# A nanobody against the loops of a DUF1963 protein

The surface covered by this nanobody was made of loops on a DUF1963 domain-containing protein from Actinomycetes. One stretch offered neighbouring acidic side chains among aromatic rings and proline, and another offered a proline, an arginine and exposed backbone.

The target sequence, possibly one domain of the full protein: MAKLGGQPYWLDEPFWPVSATFRRPMVFVGQFPLPGPPVRMGYLFIADDPNGRGLTMEPEEGDNALLVQPGGRVPGFVRGLPRATGPSLWRRGARRTDRVPVELRVTAAGPVGSGAGRVAVTAAGPVGADRFGWVGGRPRGWRSDFVELLDDSWRFFFQIDGAEGIDGDAYALNFGGGTGYAFLSRDEREGRFFWDCA

The starting nanobody (VHH) sequence: EVQLLESGGGEVQPGGSLRLSCAASGFTFSDYAMSWYRQAPGKQREWVSTINDDGYIAYAESVKGRFTISRDNAKNTLYLQMSSLRAEDTAVYYCAKRPPDYTPPSTESRSWGQGTLVTVKP

Here is the predicted structure of the unmutated complex.
């Protein structure tokens, strides 16, 4: 059920976010189950930021979204369309303008470090088959200046690493070589996402 | 006041067919997306299908290829044609009016009918 790319497996009525900055459908990055019964899913979307200008990093500016279904709450700064399909995670093809959709299974790779509750996740792919991020625990690499983007009532869900720099990134996850961080509200009905560059 | 009245439920054998209807009133039906949901005993309500005001249609993966949603704007009526029914399709089926475009969806903001029971005999 956890995956990067492809199309969302919607557990409730589809809602495809539209970037406030670019006024286009966001790119579906992946879906990640929430723990416990009943079955619930987090759906991650990011703006298609073609020039990497860093306008889309912020958690509450309408340029990324972490949706929860079923029973989730979508904040008012996230607008979208009732569409089940749209742009999804892609890699560059042979030409610089080529976008080739990808779909990658996410699997747990086991505990990492001495931190409690953190589980590394991997996805099969051309550039990062053994590591794609972390679920649980505390965020890794999060600097103190980014701690203030959300208050401390939010609980860490997962982080997802971009590829190294712009020269080797085969996926739409190029956060300038940085990292994206996903959080859930205490009632787990609402998500936030933000990213930083390296 | 928005009113939604579902009908057409009943008992059916596995592999059978049923057609559900939802009569709508109290709003301009043709301006809104409409959805079917279902709720099996002891489970959360789950989305089944949506048809938008512009004709776009989406289905939950569990019903794709077996269910067909349609609408008749002249009659203010939403339909769900169900075929190849399975035991897991047993549920109360609800018609729902969707909020306007770009408005974030919320279960609390939807208007619901009373539901119609579909029972697929084991």
């Amino acid at each position: 059920m956890a995956k990067l790319g492809g199309q969302p497996y919607w557990l409730d009525e589809p809602f495809w976010p539209v970037s406030a900055t670019f006024r286009r459908p966001m790119v579906f990055v992946g879906q990640f189950p929430l723990p416990g019964p009943p079955v619930r899913m987090g759906y991650l979307f990011i703006a298609d930021d073609p020039n990497g200008r860093g306008l889309t990093m912020e958690p509450e500016e309408g340029d990324n979204a972490l949706l929860v279904q079923p029973g989730g709450r979508v904040p008012g700064f996230v607008r979208g369309l009732p569409r089940a399909t749209g742009p999804s995670l892609w890699r560059r093809g042979a030409r610089r303008t080529d976008r080739v959709p990808v779909e990658l299974r996410v699997t747990a790779a086991g505990p990492v470090g001495s931190g409690a509750g953190r589980v590394a996740v991997t996805a099969a792919g051309p550039v990062g088959a053994d590591r794609f991020g972390w679920v649980g625990g505390r965020p890794r690499g999060w600097r103190s200046d980014f701690v203030e983007l959300l208050d401390d009532s939010w609980r860490f869900f997962f982080q997802i690493d971009g590829a190294e720099g712009i020269d080797g990134d085969a996926y739409a996850l190029n956060f300038g070589g940085g990292t994206g961080y996903a959080f859930l509200s205490r009632d787990e009905r609402e998500g936030r996402f933000f990213w930083d560059c390296a | 006041e928005v009113q939604l009245l579902e009908s057409g439920g009943g008992e059916v054998q596995p592999g059978g067919s049923l057609r559900l209807s939802c009569a709508a009133s109290g709003f301009t039906f043709s301006d809104y997306a409409m959805s079917w949901y279902r709720q099996a005993p002891g489970k959360q309500r789950e989305w089944v299908s949506t048809i938008n005001d512009d004709g776009y249609i989406a289905y939950a993966e569990s019903v794709k290829g077996r269910f067909t949603i349609s609408r008749d704007n002249a009659k203010n009526t939403l339909y769900l044609q169900m075929s190849s029914l399975r035991a897991e399709d047993t549920a109360v089926y609800y018609c729902a009016k969707r909020p306007p475009d770009y408005t974030p969806p919320s279960t609390e903001s939807r208007s619901w009918g009373q539901g119609t029971l579909v029972t697929v005999k084991p």

All structures and binding outcomes here were computed predictions, and none was measured. Residues were numbered sequentially along each chain, without an antibody numbering scheme. Each mutant was made from, and compared with, the baseline, meaning the best design up to that point.

In the starting model, the binder's Ser35, Tyr37 and Thr50 hydrogen-bonded to target Glu13, while framework Trp47 lay against target Asp12, Glu13 and Pro14. Of the binder's variable loops, CDR2 met the target from Pro82 to Ala84, and CDR3 reached across Phe15, Val74 and the stretch from Arg79 to Pro82.

## CDR3 and the acidic loop

R98G left predicted binding about the same. Arg98, near the beginning of CDR3, had formed a salt bridge with target Glu13 and rested against both that residue and Pro82. Glycine kept none of this, and binder Thr50 also lost its hydrogen bond to Glu13, although binder Pro105 gained contact there. The glutamate's remaining partners may have made the salt bridge dispensable. With no advantage to glycine, the baseline kept Arg98.

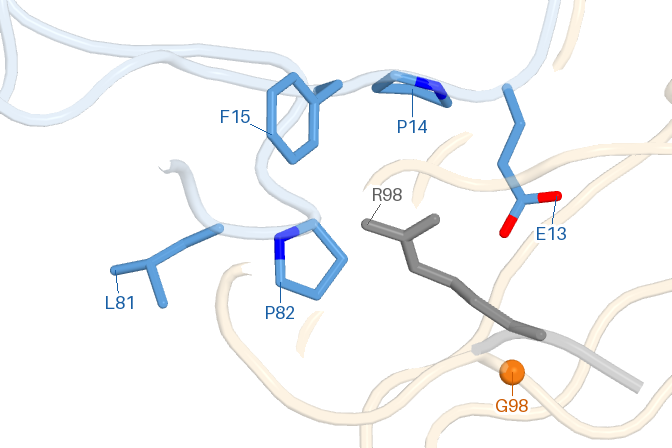
The R98G site, with the old side chain in gray, the new residue in orange, and target Glu13, Pro14, Phe15, Leu81 and Pro82 in blue. Each close-up shows one of several predicted models, with close polar atoms joined by dashes; a bond that most other predictions lack is treated as absent in the text.

T107Y was predicted to stabilize the complex and became the baseline. Neither threonine nor tyrosine at this CDR3 position held a consistent contact with the target in these models, so the contacts did not explain the gain.

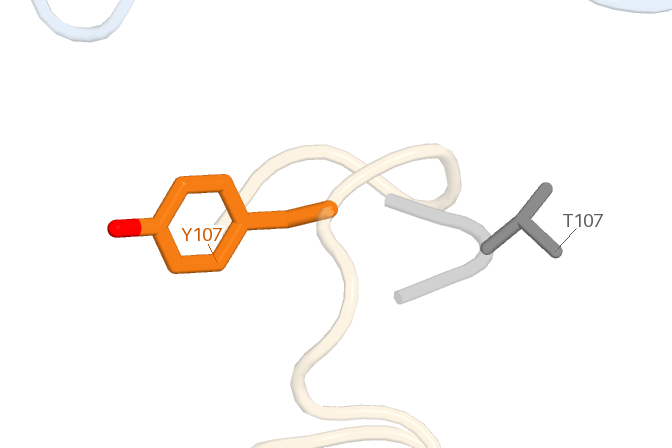
The T107Y site, with the old binder superimposed on the new pose and no target residue near enough to be drawn.

## The CDR2 contact with target Arg83

With D54A, the nanobody was far less likely to bind, by the model. Asp54 in CDR2 had formed a salt bridge with target Arg83, and the alanine mutant could not be placed reliably on the target. A methyl group offers an arginine neither opposite charge nor hydrogen bonds, which suggested that the pairing helped to locate CDR2. Asp54 stayed.

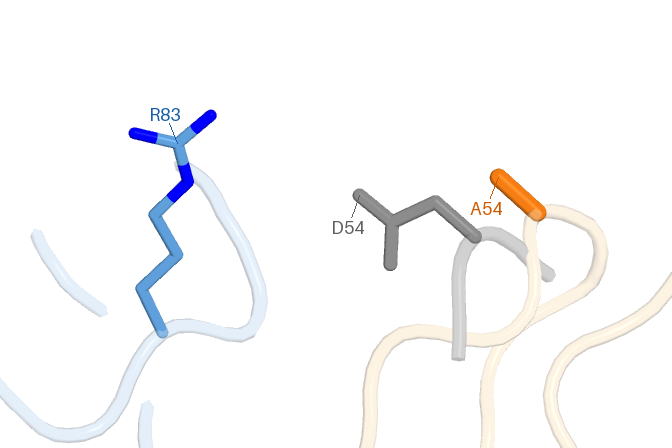
The D54A substitution beside target Arg83.

## The middle of CDR3

P105T was predicted to strengthen binding and was carried forward alongside Tyr107. Binder Pro105 had lain against target Phe15, whereas threonine only grazed target Gly72. The gains appeared elsewhere, as binder Tyr37 settled against target Asp12 and binder Arg110 formed a salt bridge with it. Proline restricts the backbone, so replacing it may have let CDR3 fit the acidic loop better.

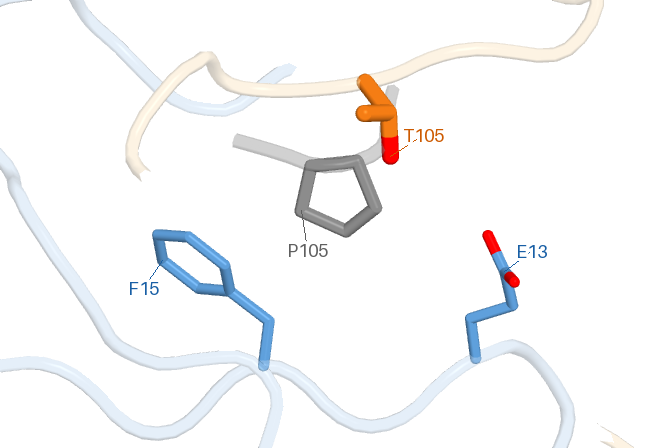
The P105T substitution with target Glu13 and Phe15.

Y107K greatly destabilized the predicted complex and was discarded. In the baseline that now carried Thr105, the binder's Tyr107 rested against target Asp12; with lysine, the model found no dependable binding arrangement. A positive charge beside an aspartate might have looked attractive, but the broad, rigid ring probably supplied a fit that a flexible lysine could not.

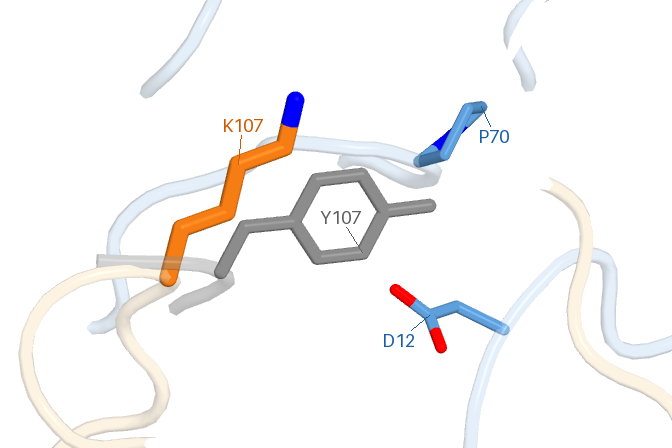
The Y107K mutant superimposed on the earlier design's pose, with target Asp12 and Pro70.

## CDR2 along target Pro82 to Ala84

N52F was predicted to weaken binding sharply. The binder's Asn52 had touched target Pro82 and hydrogen-bonded to its backbone, and the mutant had no trustworthy placement. Phenylalanine cannot make that side-chain hydrogen bond, and its ring may also have been too large for the space. Asparagine was retained.

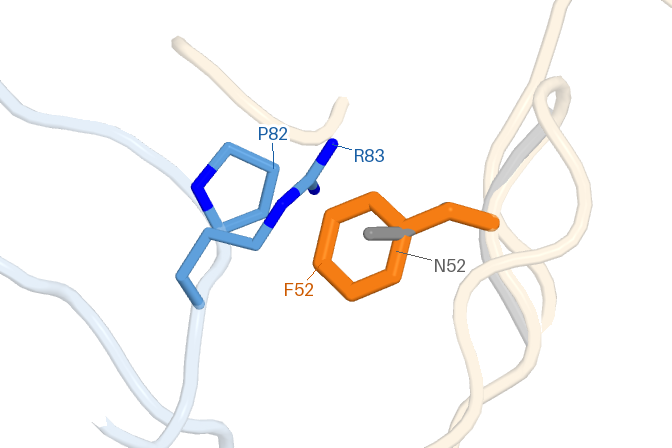
The N52F mutant overlaid on the earlier design's pose, with target Pro82 and Arg83.

A58L made binding much less likely in the model, so the baseline was unchanged. Ala58 in CDR2 had set its methyl group against target Pro14. Leucine is also hydrophobic, yet it left the binder's position uncertain. The likeliest reading was a close fit with little room for a larger side chain.

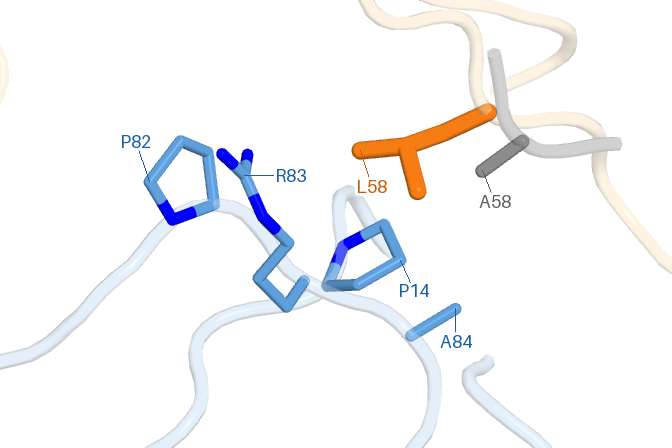
The A58L substitution among target Pro14, Pro82, Arg83 and Ala84.

For Y56L, the prediction was a much less stable complex. Binder Tyr56 had lain along target Arg83 while hydrogen-bonding to the backbone of Ala84, and no convincing arrangement emerged with leucine. The substitution preserved hydrophobic character but removed both the flat ring and the hydroxyl, so either loss could have been responsible.

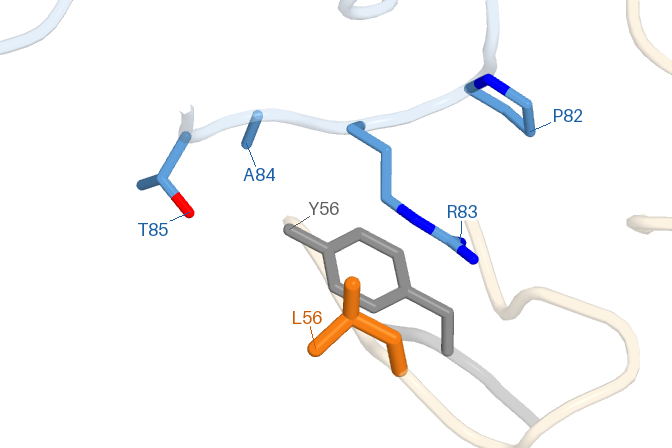
The Y56L substitution with target Pro82, Arg83, Ala84 and Thr85.

Y56K was likewise predicted to weaken binding greatly, and Tyr56 remained. Once more, the model could not settle on a complex. Lysine may have been repelled by target Arg83, but neutral leucine had also fared badly. The explanation that covered both was the loss of tyrosine's ability to lie against the arginine while reaching the target backbone.

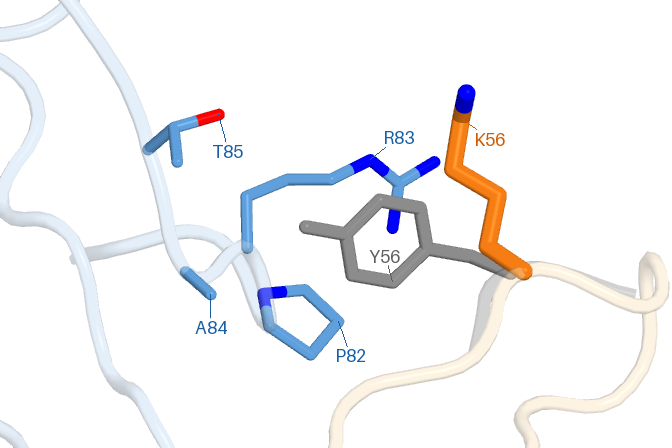
The Y56K mutant placed on the earlier design's pose, with target Pro82, Arg83, Ala84 and Thr85.

N52M was predicted to destabilize the complex and was not kept. Methionine preserved the contact with target Pro82 but lost the hydrogen bond to its backbone. Both replacements for binder Asn52 therefore pointed to the value of its polar amide. The penalty was smaller than with phenylalanine, perhaps because a flexible chain was easier to accommodate than a ring.

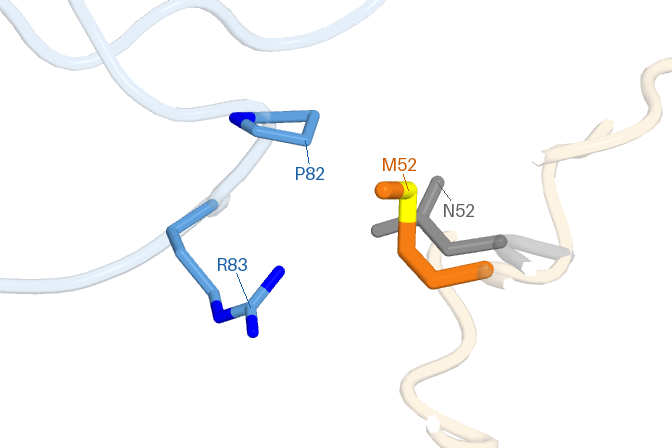
The N52M substitution next to target Pro82 and Arg83.

## CDR3 between the acidic loop and target Val74

R110I left the nanobody far less likely to bind, according to the model. Arg110 in CDR3 had formed salt bridges with target Asp12 and Glu13, and the mutant could not be positioned with confidence. Isoleucine is shorter and uncharged, and presumably left these carboxylates without a useful partner. The arginine was kept.

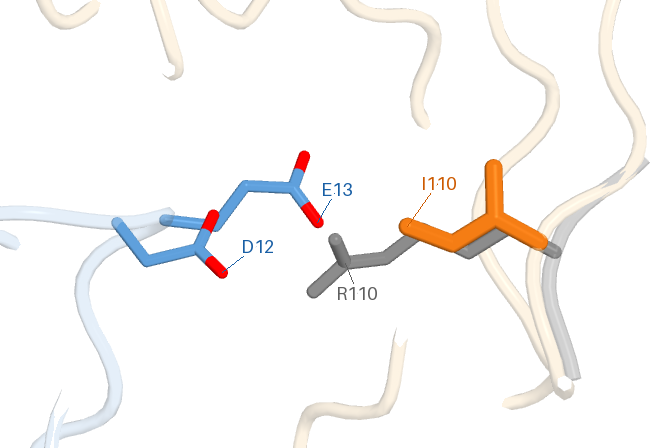
The R110I mutant superimposed on the earlier design's pose, with target Asp12 and Glu13.

D101P weakened predicted binding by a large margin and was set aside. Binder Asp101 had only brushed target Pro82, and proline made similarly faint contact with Val78 and Gly80. Elsewhere, binder Tyr56 gained contact with target Pro82, and binder Tyr102 with target Arg79. However, target Asp12 lost its packing with Tyr37 and its salt bridge with Arg110, and binder Pro104 came away from target Val74. Proline may have forced an unfavorable shape on CDR3, with effects well beyond its own position.

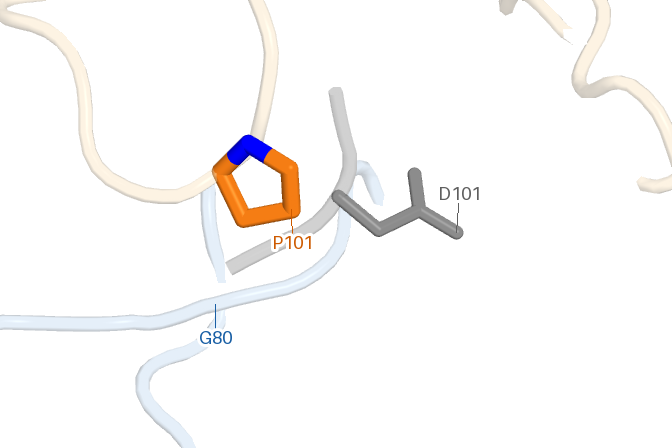
The D101P site near target Gly80, with the old binder overlaid on the new pose.

P104D made the nanobody more likely to bind, by the model, and joined Thr105 and Tyr107 in the baseline. Binder Pro104 had rested on target Val74, whereas aspartate had no lasting target contact. Its neighbours gained instead: Thr103 lay against target Phe15, and Thr105 hydrogen-bonded to the backbone of target Gly72. Framework Tyr37 also packed against target Glu13.

As with P105T, removing a proline may have freed the loop to settle. The salt bridge from binder Arg110 to target Asp12 disappeared here too, so its loss alone was unlikely to explain the D101P result.

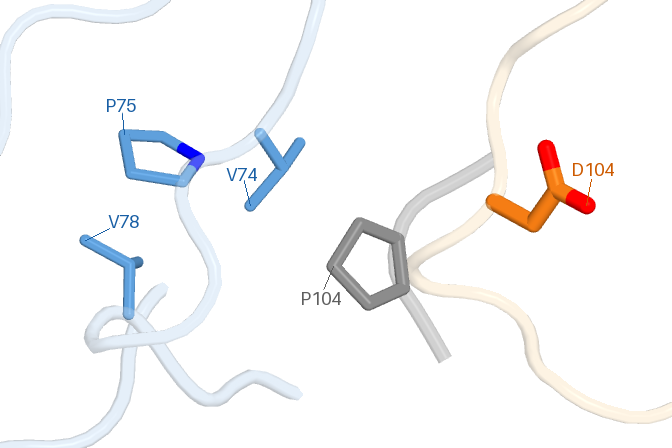
The P104D substitution with target Val74, Pro75 and Val78.

## CDR2 beside target Pro14

A58Y was predicted to destabilize the complex severely, and alanine stayed. Tyrosine kept the contact with target Pro14, extended to Pro82, Arg83 and Ala84, and hydrogen-bonded to the Pro82 backbone. Binder Thr50 also gained packing against target Glu13. In exchange, binder Asn52 lost its own hydrogen bond to Pro82, while framework Tyr37 and Trp47 lost packing against target Glu13 and Leu11, respectively. Together with A58L, this suggested that bulk here disturbed the surrounding fit, even when the new side chain found partners of its own.

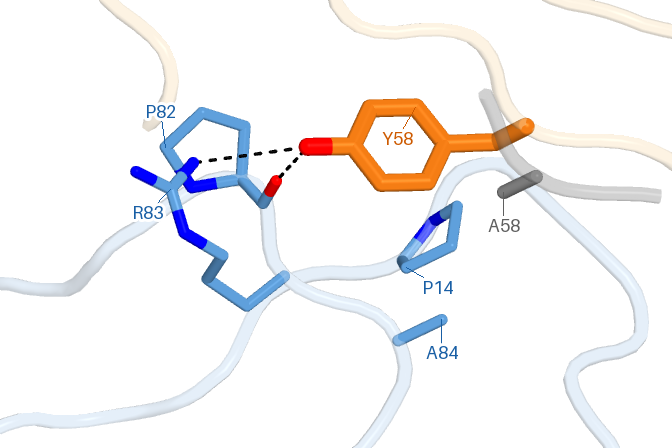
The A58Y substitution among target Pro14, Pro82, Arg83 and Ala84.

## CDR3 beside target Gly72

T105N brought a large drop in predicted binding and was not adopted. Binder Thr105 had hydrogen-bonded to the backbone of target Gly72, whereas asparagine merely skimmed Asp12, Glu13, Gln69, Gly71 and Gly72. The binder's Tyr37, Trp47 and Thr103 also lost their packing against target Asp12, Leu11 and Phe15, respectively. Both side chains are polar, but asparagine carries its hydrogen-bonding groups farther out, which probably did not suit the local geometry.

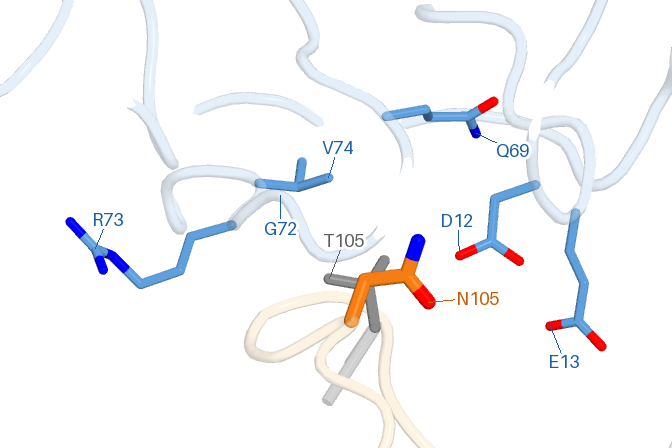
The T105N substitution with target Asp12, Glu13, Gln69, Gly72, Arg73 and Val74.

## The whole interface

The best design of the series combined P104D, P105T and T107Y. It had a confidently modelled interface and was predicted to bind far better than the starting nanobody.

Its sequence: EVQLLESGGGEVQPGGSLRLSCAASGFTFSDYAMSWYRQAPGKQREWVSTINDDGYIAYAESVKGRFTISRDNAKNTLYLQMSSLRAEDTAVYYCAKRPPDYTDTSYESRSWGQGTLVTVKP

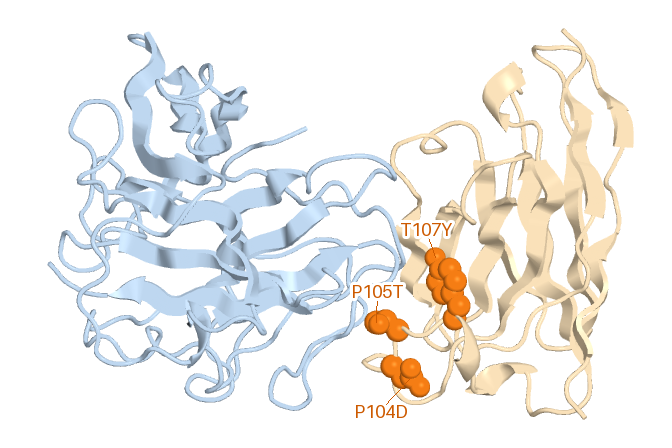
The whole final complex, with the target in pale blue, the binder in pale orange and the side chains changed by P104D, P105T and T107Y as orange spheres.

At the target's acidic loop, the predictions favored hydrogen-bond donors and positive charge. Target Glu13 was held by the binder's Ser35, Thr50, Arg98 and Arg110, and target Asp12 took hydrogen bonds from Tyr37 and Tyr107, with Trp47 packed alongside. The arginines appeared unequal: Arg98 was dispensable in the starting design, whereas replacing Arg110 with isoleucine in a later baseline was very costly.

In CDR2, the model preferred a small amide at 52 for the target's Pro82 backbone, an acid at 54 for Arg83, a tyrosine at 56 for Arg83 and Ala84, and a very small side chain at 58 against Pro14. In CDR3, it preferred aspartate at 104 and threonine at 105, with Tyr102 and Thr103 covering target Phe15. The predictions argued against proline at binder positions 101, 104 and 105, asparagine at 105, hydrophobic replacements at 52, bulk at 58, and giving up the charge at 54 or the tyrosines at 56 and 107.